The target is skeletal muscle troponin C, the calcium-sensing subunit of troponin. Its site spans both lobes, with hydrophobic surfaces around Phe20 and Met80 in one and Phe103, Phe120 and Leu135 in the other, bordered by acidic residues.

Target sequence: MTDQQAEARSYLSEEMIAEFKAAFDMFDADGGGDISVKELGTVMRMLGQTPTKEELDAIIEEVDEDGSGTIDFEEFLVMMVRQMKEDAKGKSEEELAECFRIFDRNADGYIDPEELAEIFRASGEHVTDEEIESLMKDGDKNNDGRIDFDEFLKMMEGVQ

The starting binder has 67 residues in three helices: DDSIKKLARKSARFMRNKRKNGELDEETILILSVLARWIIRILRKKGDKTLAVELFILFFFFKLLSR

Structure prediction before any mutation:
């Protein structure tokens, strides 16, 4: 176990490690302890994606620090922790204000249900009022039917 | 409630649609990162940890492909 691998485990609760292990084991169908390019392709297709072989090779190359051509669980955890830290770390107030402006398209200082629906619609996805409300209920702490910047900051600071 | 699970799957399709169409710009990646974190937060609060972890992993792979 490298220093990076030990650090990654120390960042996570035992519960999170178990959750990542369960996901990893589901993807390691042959029980070999490593995820190959083939298994990665199977994983992504199970998650509704259509990766090309070139895309799969690129993923393996990015995470395969020892050149084995596969991803073992300890390498997988290092990558997951790196992603969690990027999600938590890269959020200066200025960066979050830029994100907020993208969502607050009418510049009224709030994100409302219509703006959320439009983001999905622009991607070609239809969302229902109930689906949008499930997001709004989480973010709208003062129950005014919309999300202001302070609520947005609090939501983005907590990954969990 | 199935509404948040439907949103999680629609977010996965959002990712696929943008990647398939070559429309992965910085704004799109930022939008998707915010949405994924928001949906994951709700899924974990409701106890659907499996789908939350799956969406987190999917978004990780998606970001790698966008580099």
């Amino acid at each position: 176990m490298t220093d990076q691998q030990a650090e990654a485990r120390s960042y996570l609760s035992e519960e999170m490690i178990a959750e990542f292990k369960a996901a990893f084991d589901m993807f390691d169908a042959d029980g070999g302890g490593d995820i190959s390019v083939k298994e990665l392709g199977t994983v992504m297709r199970m998650l509704g994606q259509t990766p090309t072989k070139e895309e799969l090779d690129a993923i393996i190359e990015e995470v395969d620090e020892d050149g084995s051509g596969t991803i073992d669980f300890e390498e997988f955890l290092v990558m997951m922790v790196r992603q969690m830290k990027e999600d938590a770390k890269g959020k200066s107030e200025e960066e979050l204000a830029e994100c907020f402006r993208i969502f607050d398209r009418n510049a009224d200082g709030y994100i409302d249900p219509e703006e959320l629906a439009e983001i999905f619609r622009a991607s070609g996805e239809h969302v229902t009022d109930e689906e949008i409300e499930s997001l709004m209920k989480d973010g709208d702490k003062n129950n005014d039917g919309r999300i202001d910047f302070d609520e947005f900051l609090k939501m983005m600071e907590g990954v969990q | 409630d199935d509404s948040i699970k439907k949103l999680a799957r629609k977010s996965a399709r959002f990712m696929r649609n943008k990647r398939k169409n070559g429309e992965l710009d910085e704004e799109t990646i930022l939008i998707l990162s915010v949405l994924a974190r928001w949906i994951i937060r709700i899924l974990r609060k409701k106890g659907d940890k499996t789908l939350a972890v799956e969406l987190f992993i999917l978004f990780f792979f998606f970001k790698l492909l966008s580099r």

Every structure and effect described here is computed, and none is measured. Each design is compared with the template, the best design so far. Substituted residues belong to the binder, and the partners they touch belong to the target.

The first design combines Glu54→Met and Leu58→Ile in helix 3. Glu54 rests against Met26 and Leu47, and Leu58 against Leu47 and Gln49. Predicted binding is greatly weakened. No reliable bound arrangement emerges, so neither substitution can be singled out.

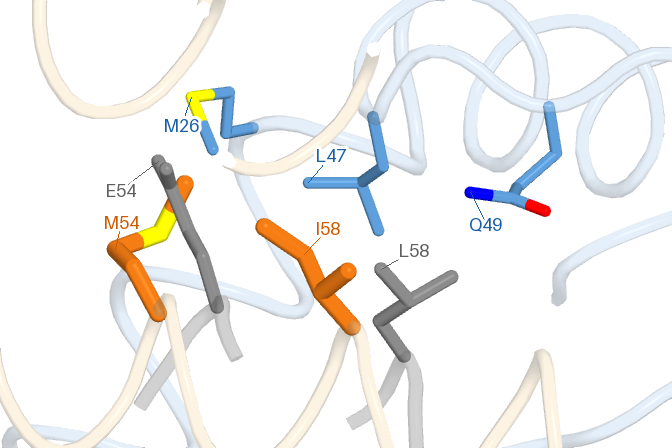
Glu54→Met and Leu58→Ile, overlaid on the earlier pose near Met26, Leu47 and Gln49, with old side chains gray, new ones orange and target residues blue. Here and below, any dashes link polar atoms that lie close in one sampled model; the description keeps to bonds found in a majority of the models.

Next come Arg16→Asp in helix 1 and Ile42→Ser in helix 2. Arg16 touches Gln49, while Ile42 touches Leu135 and Asp138. The binder is expected to gain affinity, and this becomes the template. Asp16 hydrogen-bonds to the side chain and backbone of Thr50, while Ser42 keeps only Asp138. The new bonds may explain the gain, though the substitutions are not tested apart.

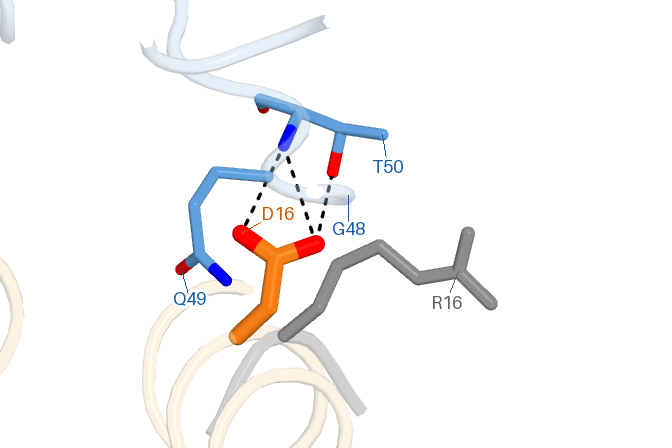
Arg16→Asp beside Gln49 and Thr50.

Leu58→Thr alone shortens a side chain that lies against Leu47 and Gln49. It helps predicted binding and is kept. Thr58 retains Leu47, and the binder's Ala12 now packs against Leu47 and Gln49. The smaller residue may let helix 1 settle closer.

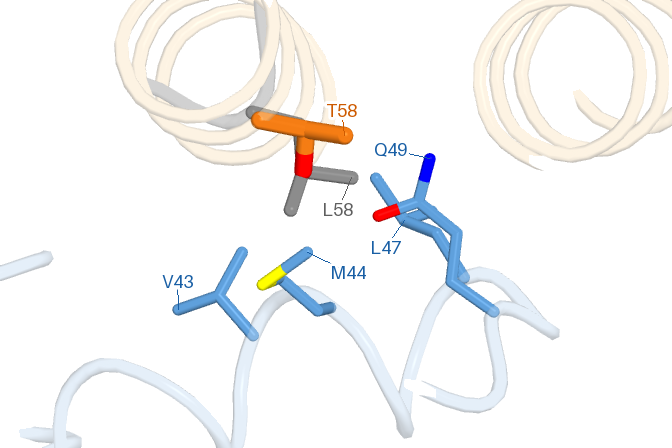
Leu58→Thr near Leu47 and Gln49.

Asp2→Arg reverses a charge near the binder's amino terminus, where Asp2 has no lasting partner. Computed affinity is about the same, and the template stays. Arg2 finds no partner either, which probably explains the indifference.

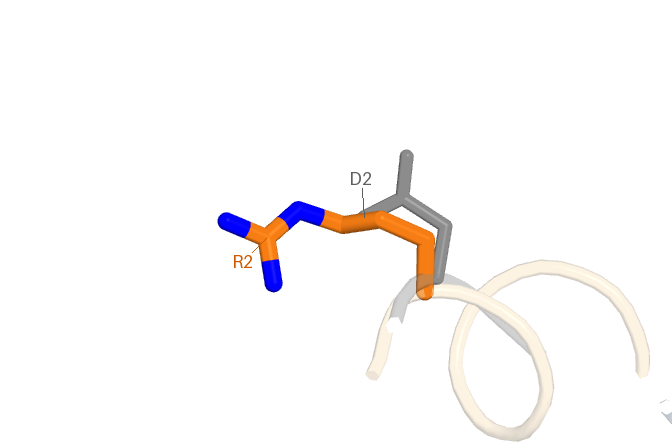
Asp2→Arg, with no target residue close enough to draw.

Lys63→Leu replaces a helix 3 residue that forms a salt bridge with Asp87. Modelled binding is much weaker, with no dependable placement of the binder. Leucine offers nothing polar to this acidic edge, a plausible cause.

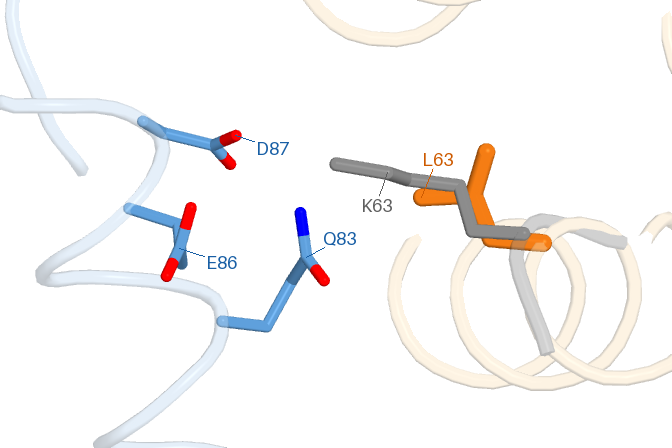
Lys63→Leu near Gln83, Glu86 and Asp87.

Leu30→Pro is paired with Phe56→Gln. Leu30 contacts Cys99, and Phe56 sits among Phe20, Met80, Gln83 and Met84. The prediction is a loss in affinity. Pro30 only grazes Cys99, and Gln56 keeps just Phe20. Proline may strain helix 2 and glutamine suits a greasy pocket poorly, so either could be responsible.

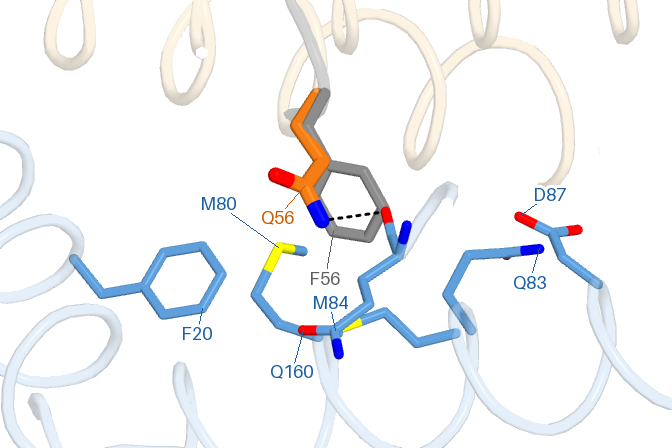
Phe56→Gln among Phe20, Met80, Gln83 and Met84.

Phe59→Trp enlarges a helix 3 ring that only brushes Gln83 and Asp87. The substitution is predicted to help binding and joins the template. Trp59 packs against Asp87 and hydrogen-bonds to it, presumably through the indole NH that phenylalanine lacks. The binder's Lys63 trades its Asp87 salt bridge for contact with Gln83, so that particular bridge appears dispensable once tryptophan is present.

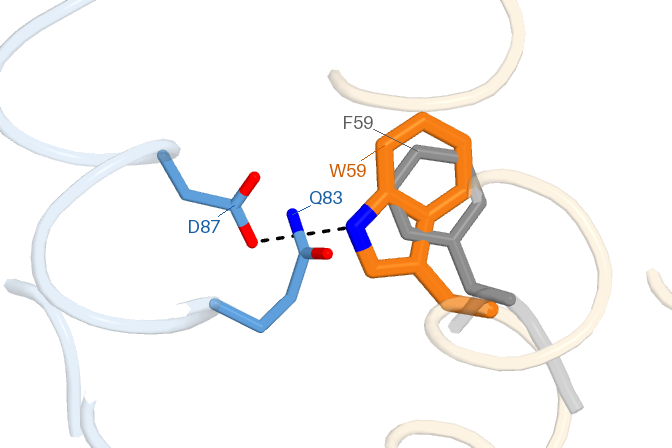
Phe59→Trp beside Gln83 and Asp87.

Glu27→Arg and Ser42→Tyr both lie in helix 2, where Glu27 touches Ile102 and Ser42 touches Asp138. Expected affinity is lower. Arg27 keeps Ile102, and Tyr42 adds a hydrogen bond to the Ser134 backbone. However, the binder's Ile4 loses Ser134 and its Trp38 loses Met136, suggesting that the ring may crowd its neighbors. The charge reversal could also contribute.

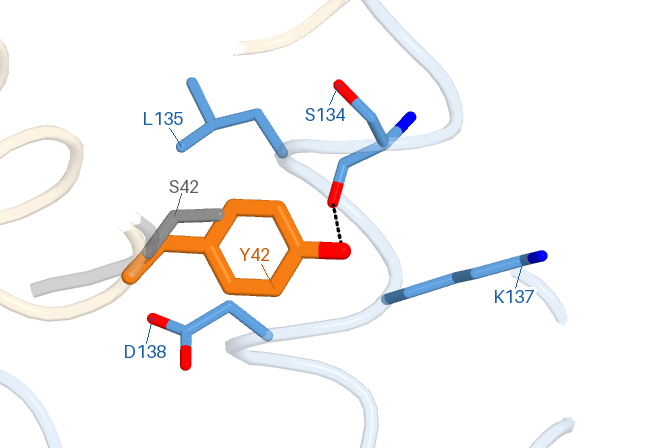
Ser42→Tyr near Ser134, Leu135 and Asp138.

Asp16→Glu comes with Glu54→Arg. In the template, Asp16 touches Gln49 and bonds to Thr50, while Glu54 contacts Phe27. Binding is predicted to weaken sharply. Glu16 preserves the Thr50 bonds and Arg54 lies against Met26 and Leu47, but the binder's Lys20 loses its hydrogen bond to Thr50. These shifts hardly explain so large a drop.

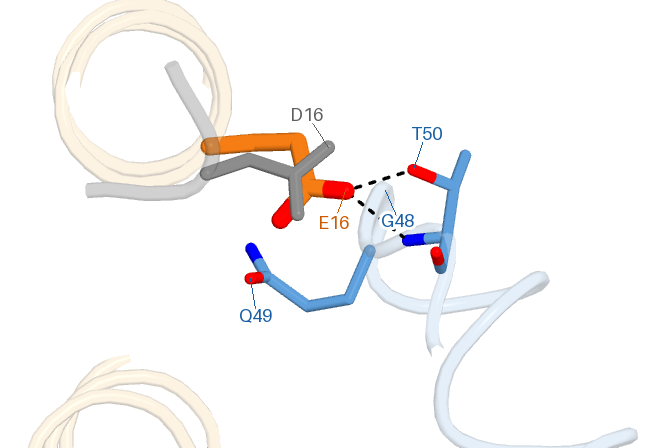
Asp16→Glu beside Gly48, Gln49 and Thr50.

In the next design, Ile4→Val accompanies Lys45→Tyr. Ile4 packs against Ser134 and Leu135, and Lys45 pairs with Asp138. The binder is expected to lose affinity. Val4 no longer reaches Leu135, Tyr45 scarcely meets Asp138, and the binder's Arg41 also loses its bridge to Asp138. Poorer charge pairing is a likely cause, though the shorter valine may matter too.

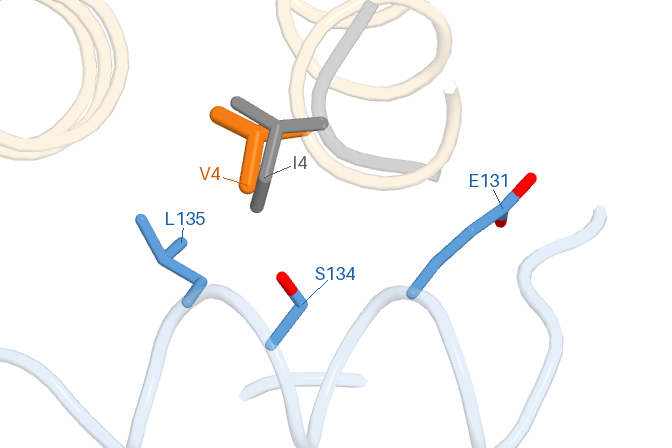
Ile4→Val near Glu131, Ser134 and Leu135.

Ser11→Asp and Leu64→Ile alter helices 1 and 3. Ser11 makes marginal contact with Phe120, and Leu64 lies against Glu62. Together they severely hinder predicted binding, leaving no credible pose. A carboxylate beside an aromatic surface could be costly, as could a β-branched residue in the helix.

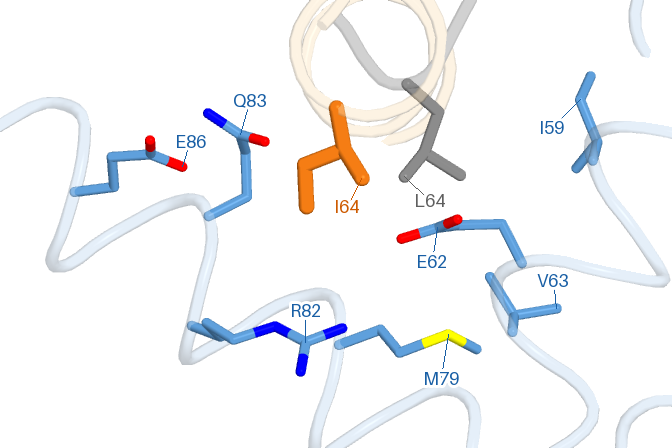
Leu64→Ile, overlaid on the earlier pose near Ile59, Glu62 and Val63.

Leu7→Met is combined with Leu64→His. Leu7 contacts Phe120, Glu131 and Leu135, and Leu64 contacts Glu62. Computed affinity is far lower. Met7 keeps its partners and adds Val127, and His64 still meets Glu62, so the contacts leave this result unexplained.

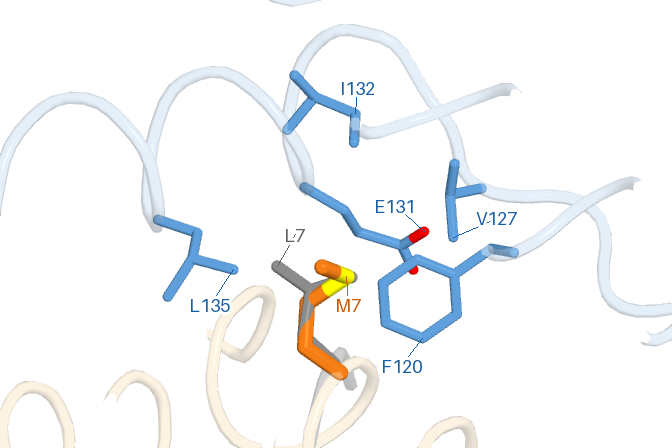
Leu7→Met among Phe120, Val127, Glu131 and Leu135.

Leu64→Trp changes that same neighbor of Glu62 on its own. Modelled binding is weakened. Trp64 reaches Ala58 and Ile59 as well, while the binder's distant Arg37 loses a hydrogen bond to the Gly158 backbone. More contact need not mean a better fit. With the isoleucine and histidine designs, this hints that leucine's shape suits the position, although only tryptophan is tested alone.

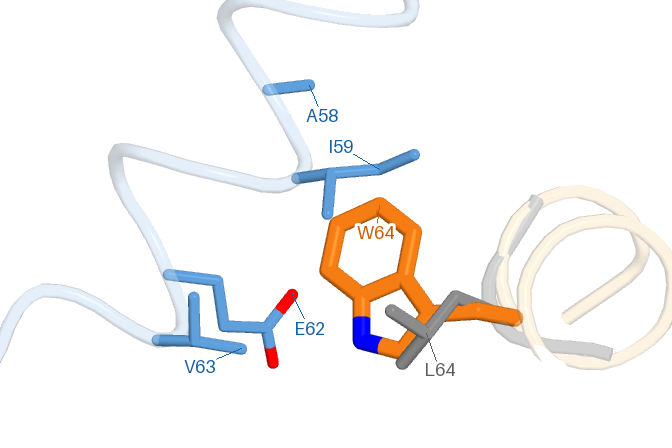
Leu64→Trp beside Ala58, Ile59 and Glu62.

Phe56→Tyr adds a hydroxyl to the ring nestled among Phe20, Met80, Gln83 and Met84. The prediction is a loss in affinity. Tyr56 gives up Gln83, and the binder's Trp59 stops packing against Asp87. Like the glutamine design, this suggests that the pocket dislikes polar groups.

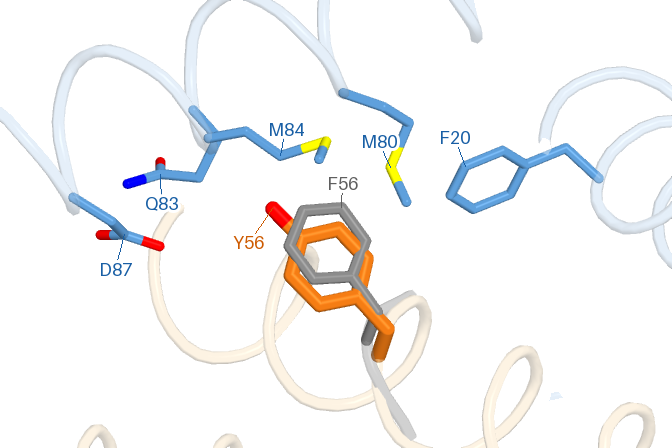
Phe56→Tyr among Phe20, Met80, Gln83 and Met84.

Phe14→Ile and Lys20→Arg both change helix 1. Phe14 touches Ile119 and Ser123, while Lys20 hydrogen-bonds to the side chain and backbone of Thr50. The pair helps predicted binding and is carried forward. Ile14 contacts Phe120, Ser123 and Glu125, Arg20 keeps one bond to Thr50, and the binder's Leu7 gains Val127. Helix 1 may be better seated, but the credit cannot be divided.

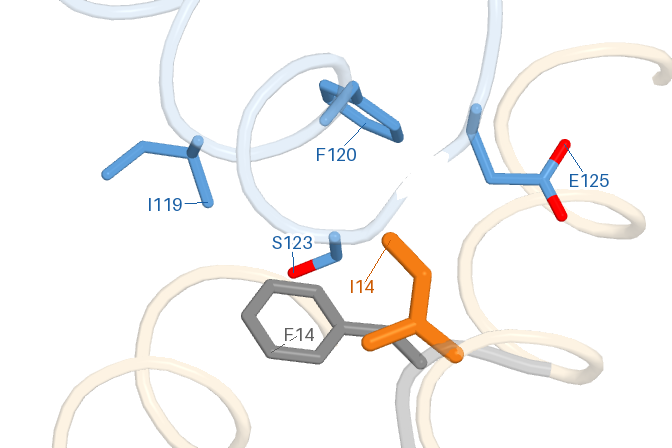
Phe14→Ile near Ile119, Phe120, Ser123 and Glu125.

Ile4→Leu is tried with Lys49→Met. Ile4 touches Ser134 and Leu135, while Lys49, in helix 3, pairs with Glu15 and lies against Glu19. Expected affinity is about the same, so neither is adopted. Leu4 keeps Leu135, and Met49 packs against Glu15, Met16 and Glu19. Added packing may offset the salt bridges lost here and at the binder's Arg44 and Arg67.

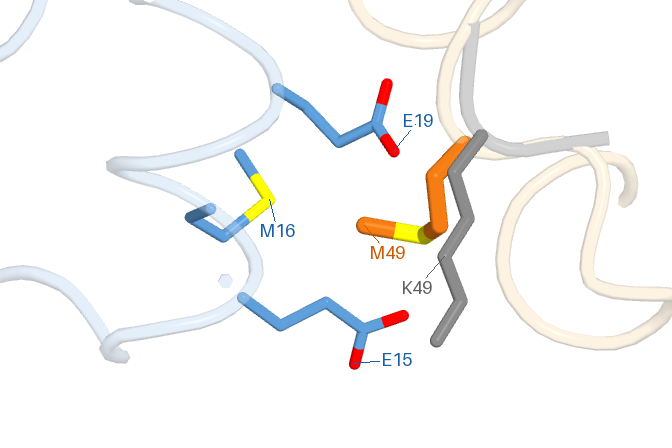
Lys49→Met beside Glu15, Met16 and Glu19.

Arg19→His comes with Thr50→Glu. Arg19, in helix 1, forms a salt bridge with Glu55, and the binder's Thr50, in helix 3, has no steady partner. Predicted binding is weakened. His19 hydrogen-bonds to Glu55, the binder's Arg20 takes over the bridge, and Glu50 touches Met26. The binder's Val34 loses Phe103, and its Glu54 and Ile57 lose Leu47, so looser packing may be the cost.

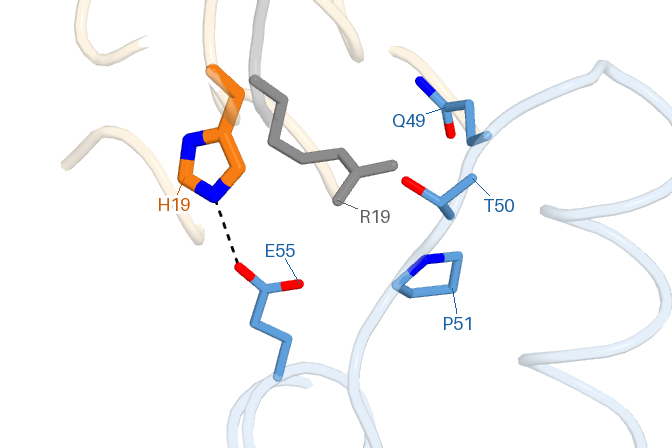
Arg19→His near Thr50, Pro51 and Glu55.

Ser3→Asn lengthens a helix 1 residue that touches Glu131. The computed result is parity with the template, which is retained. Asn3 adds hydrogen bonds to Ser134 and the Glu130 backbone, but such peripheral bonds probably gain little over bonds to water.

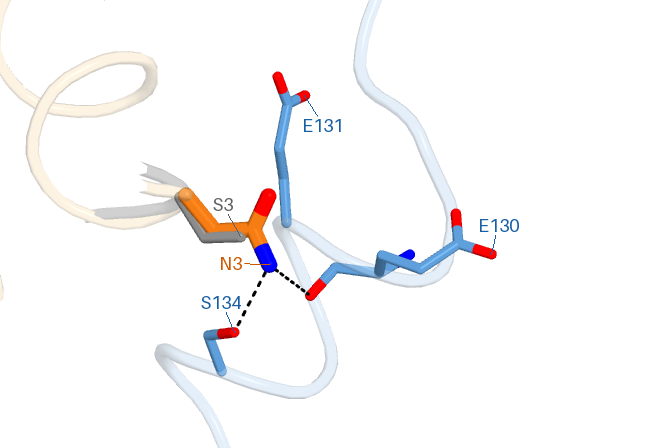
Ser3→Asn beside Glu130, Glu131 and Ser134.

The best design carries Phe14→Ile, Arg16→Asp, Lys20→Arg, Ile42→Ser, Leu58→Thr and Phe59→Trp. It has a confidently modelled interface and is predicted to bind far better than the starting binder.

Its sequence is: DDSIKKLARKSARIMDNKRRNGELDEETILILSVLARWIIRSLRKKGDKTLAVELFITWFFFKLLSR

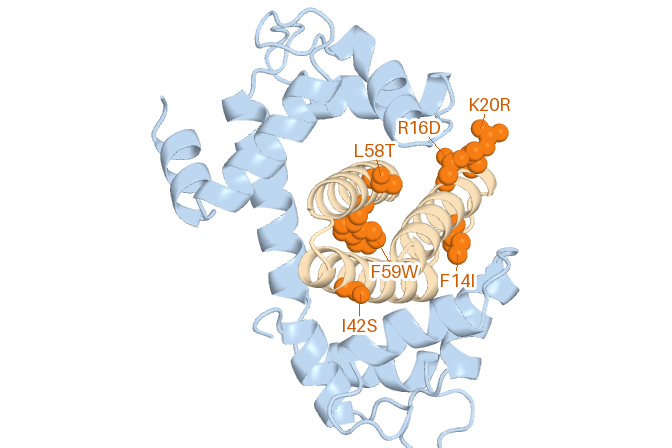
The final complex, with the target pale blue, the binder pale orange and the side chains that differ from the start as orange spheres.

The predictions favor a binder that offers hydrophobic side chains to both lobes. Binder residues Leu7, Ile14, Ile31, Val34 and Trp38 cover the surface around the target's Phe103, Phe120 and Leu135. Phe56, Ile57, Phe60, Phe61 and Leu64 cover the other lobe, from the target's Phe20 to its Met80. Many of these are never varied, but single substitutions support phenylalanine at 56 and leucine at 64.

At the rim, the predictions favor a small threonine at binder position 58 and a tryptophan at 59 that can hydrogen-bond to the target's Asp87. Asp16 and Arg20 facing the target's Thr50, like Ile14 and the small Ser42, are supported only as parts of paired substitutions. Basic residues at 19, 41 and 45 complement the target's Glu55 and Asp138.

The predictions discourage polar groups at binder position 56, extra bulk at 64 and leucine in place of Lys63. Both designs that replace Glu54 fare much worse, though each carries a second substitution. Changes at positions 2 and 3 offer little.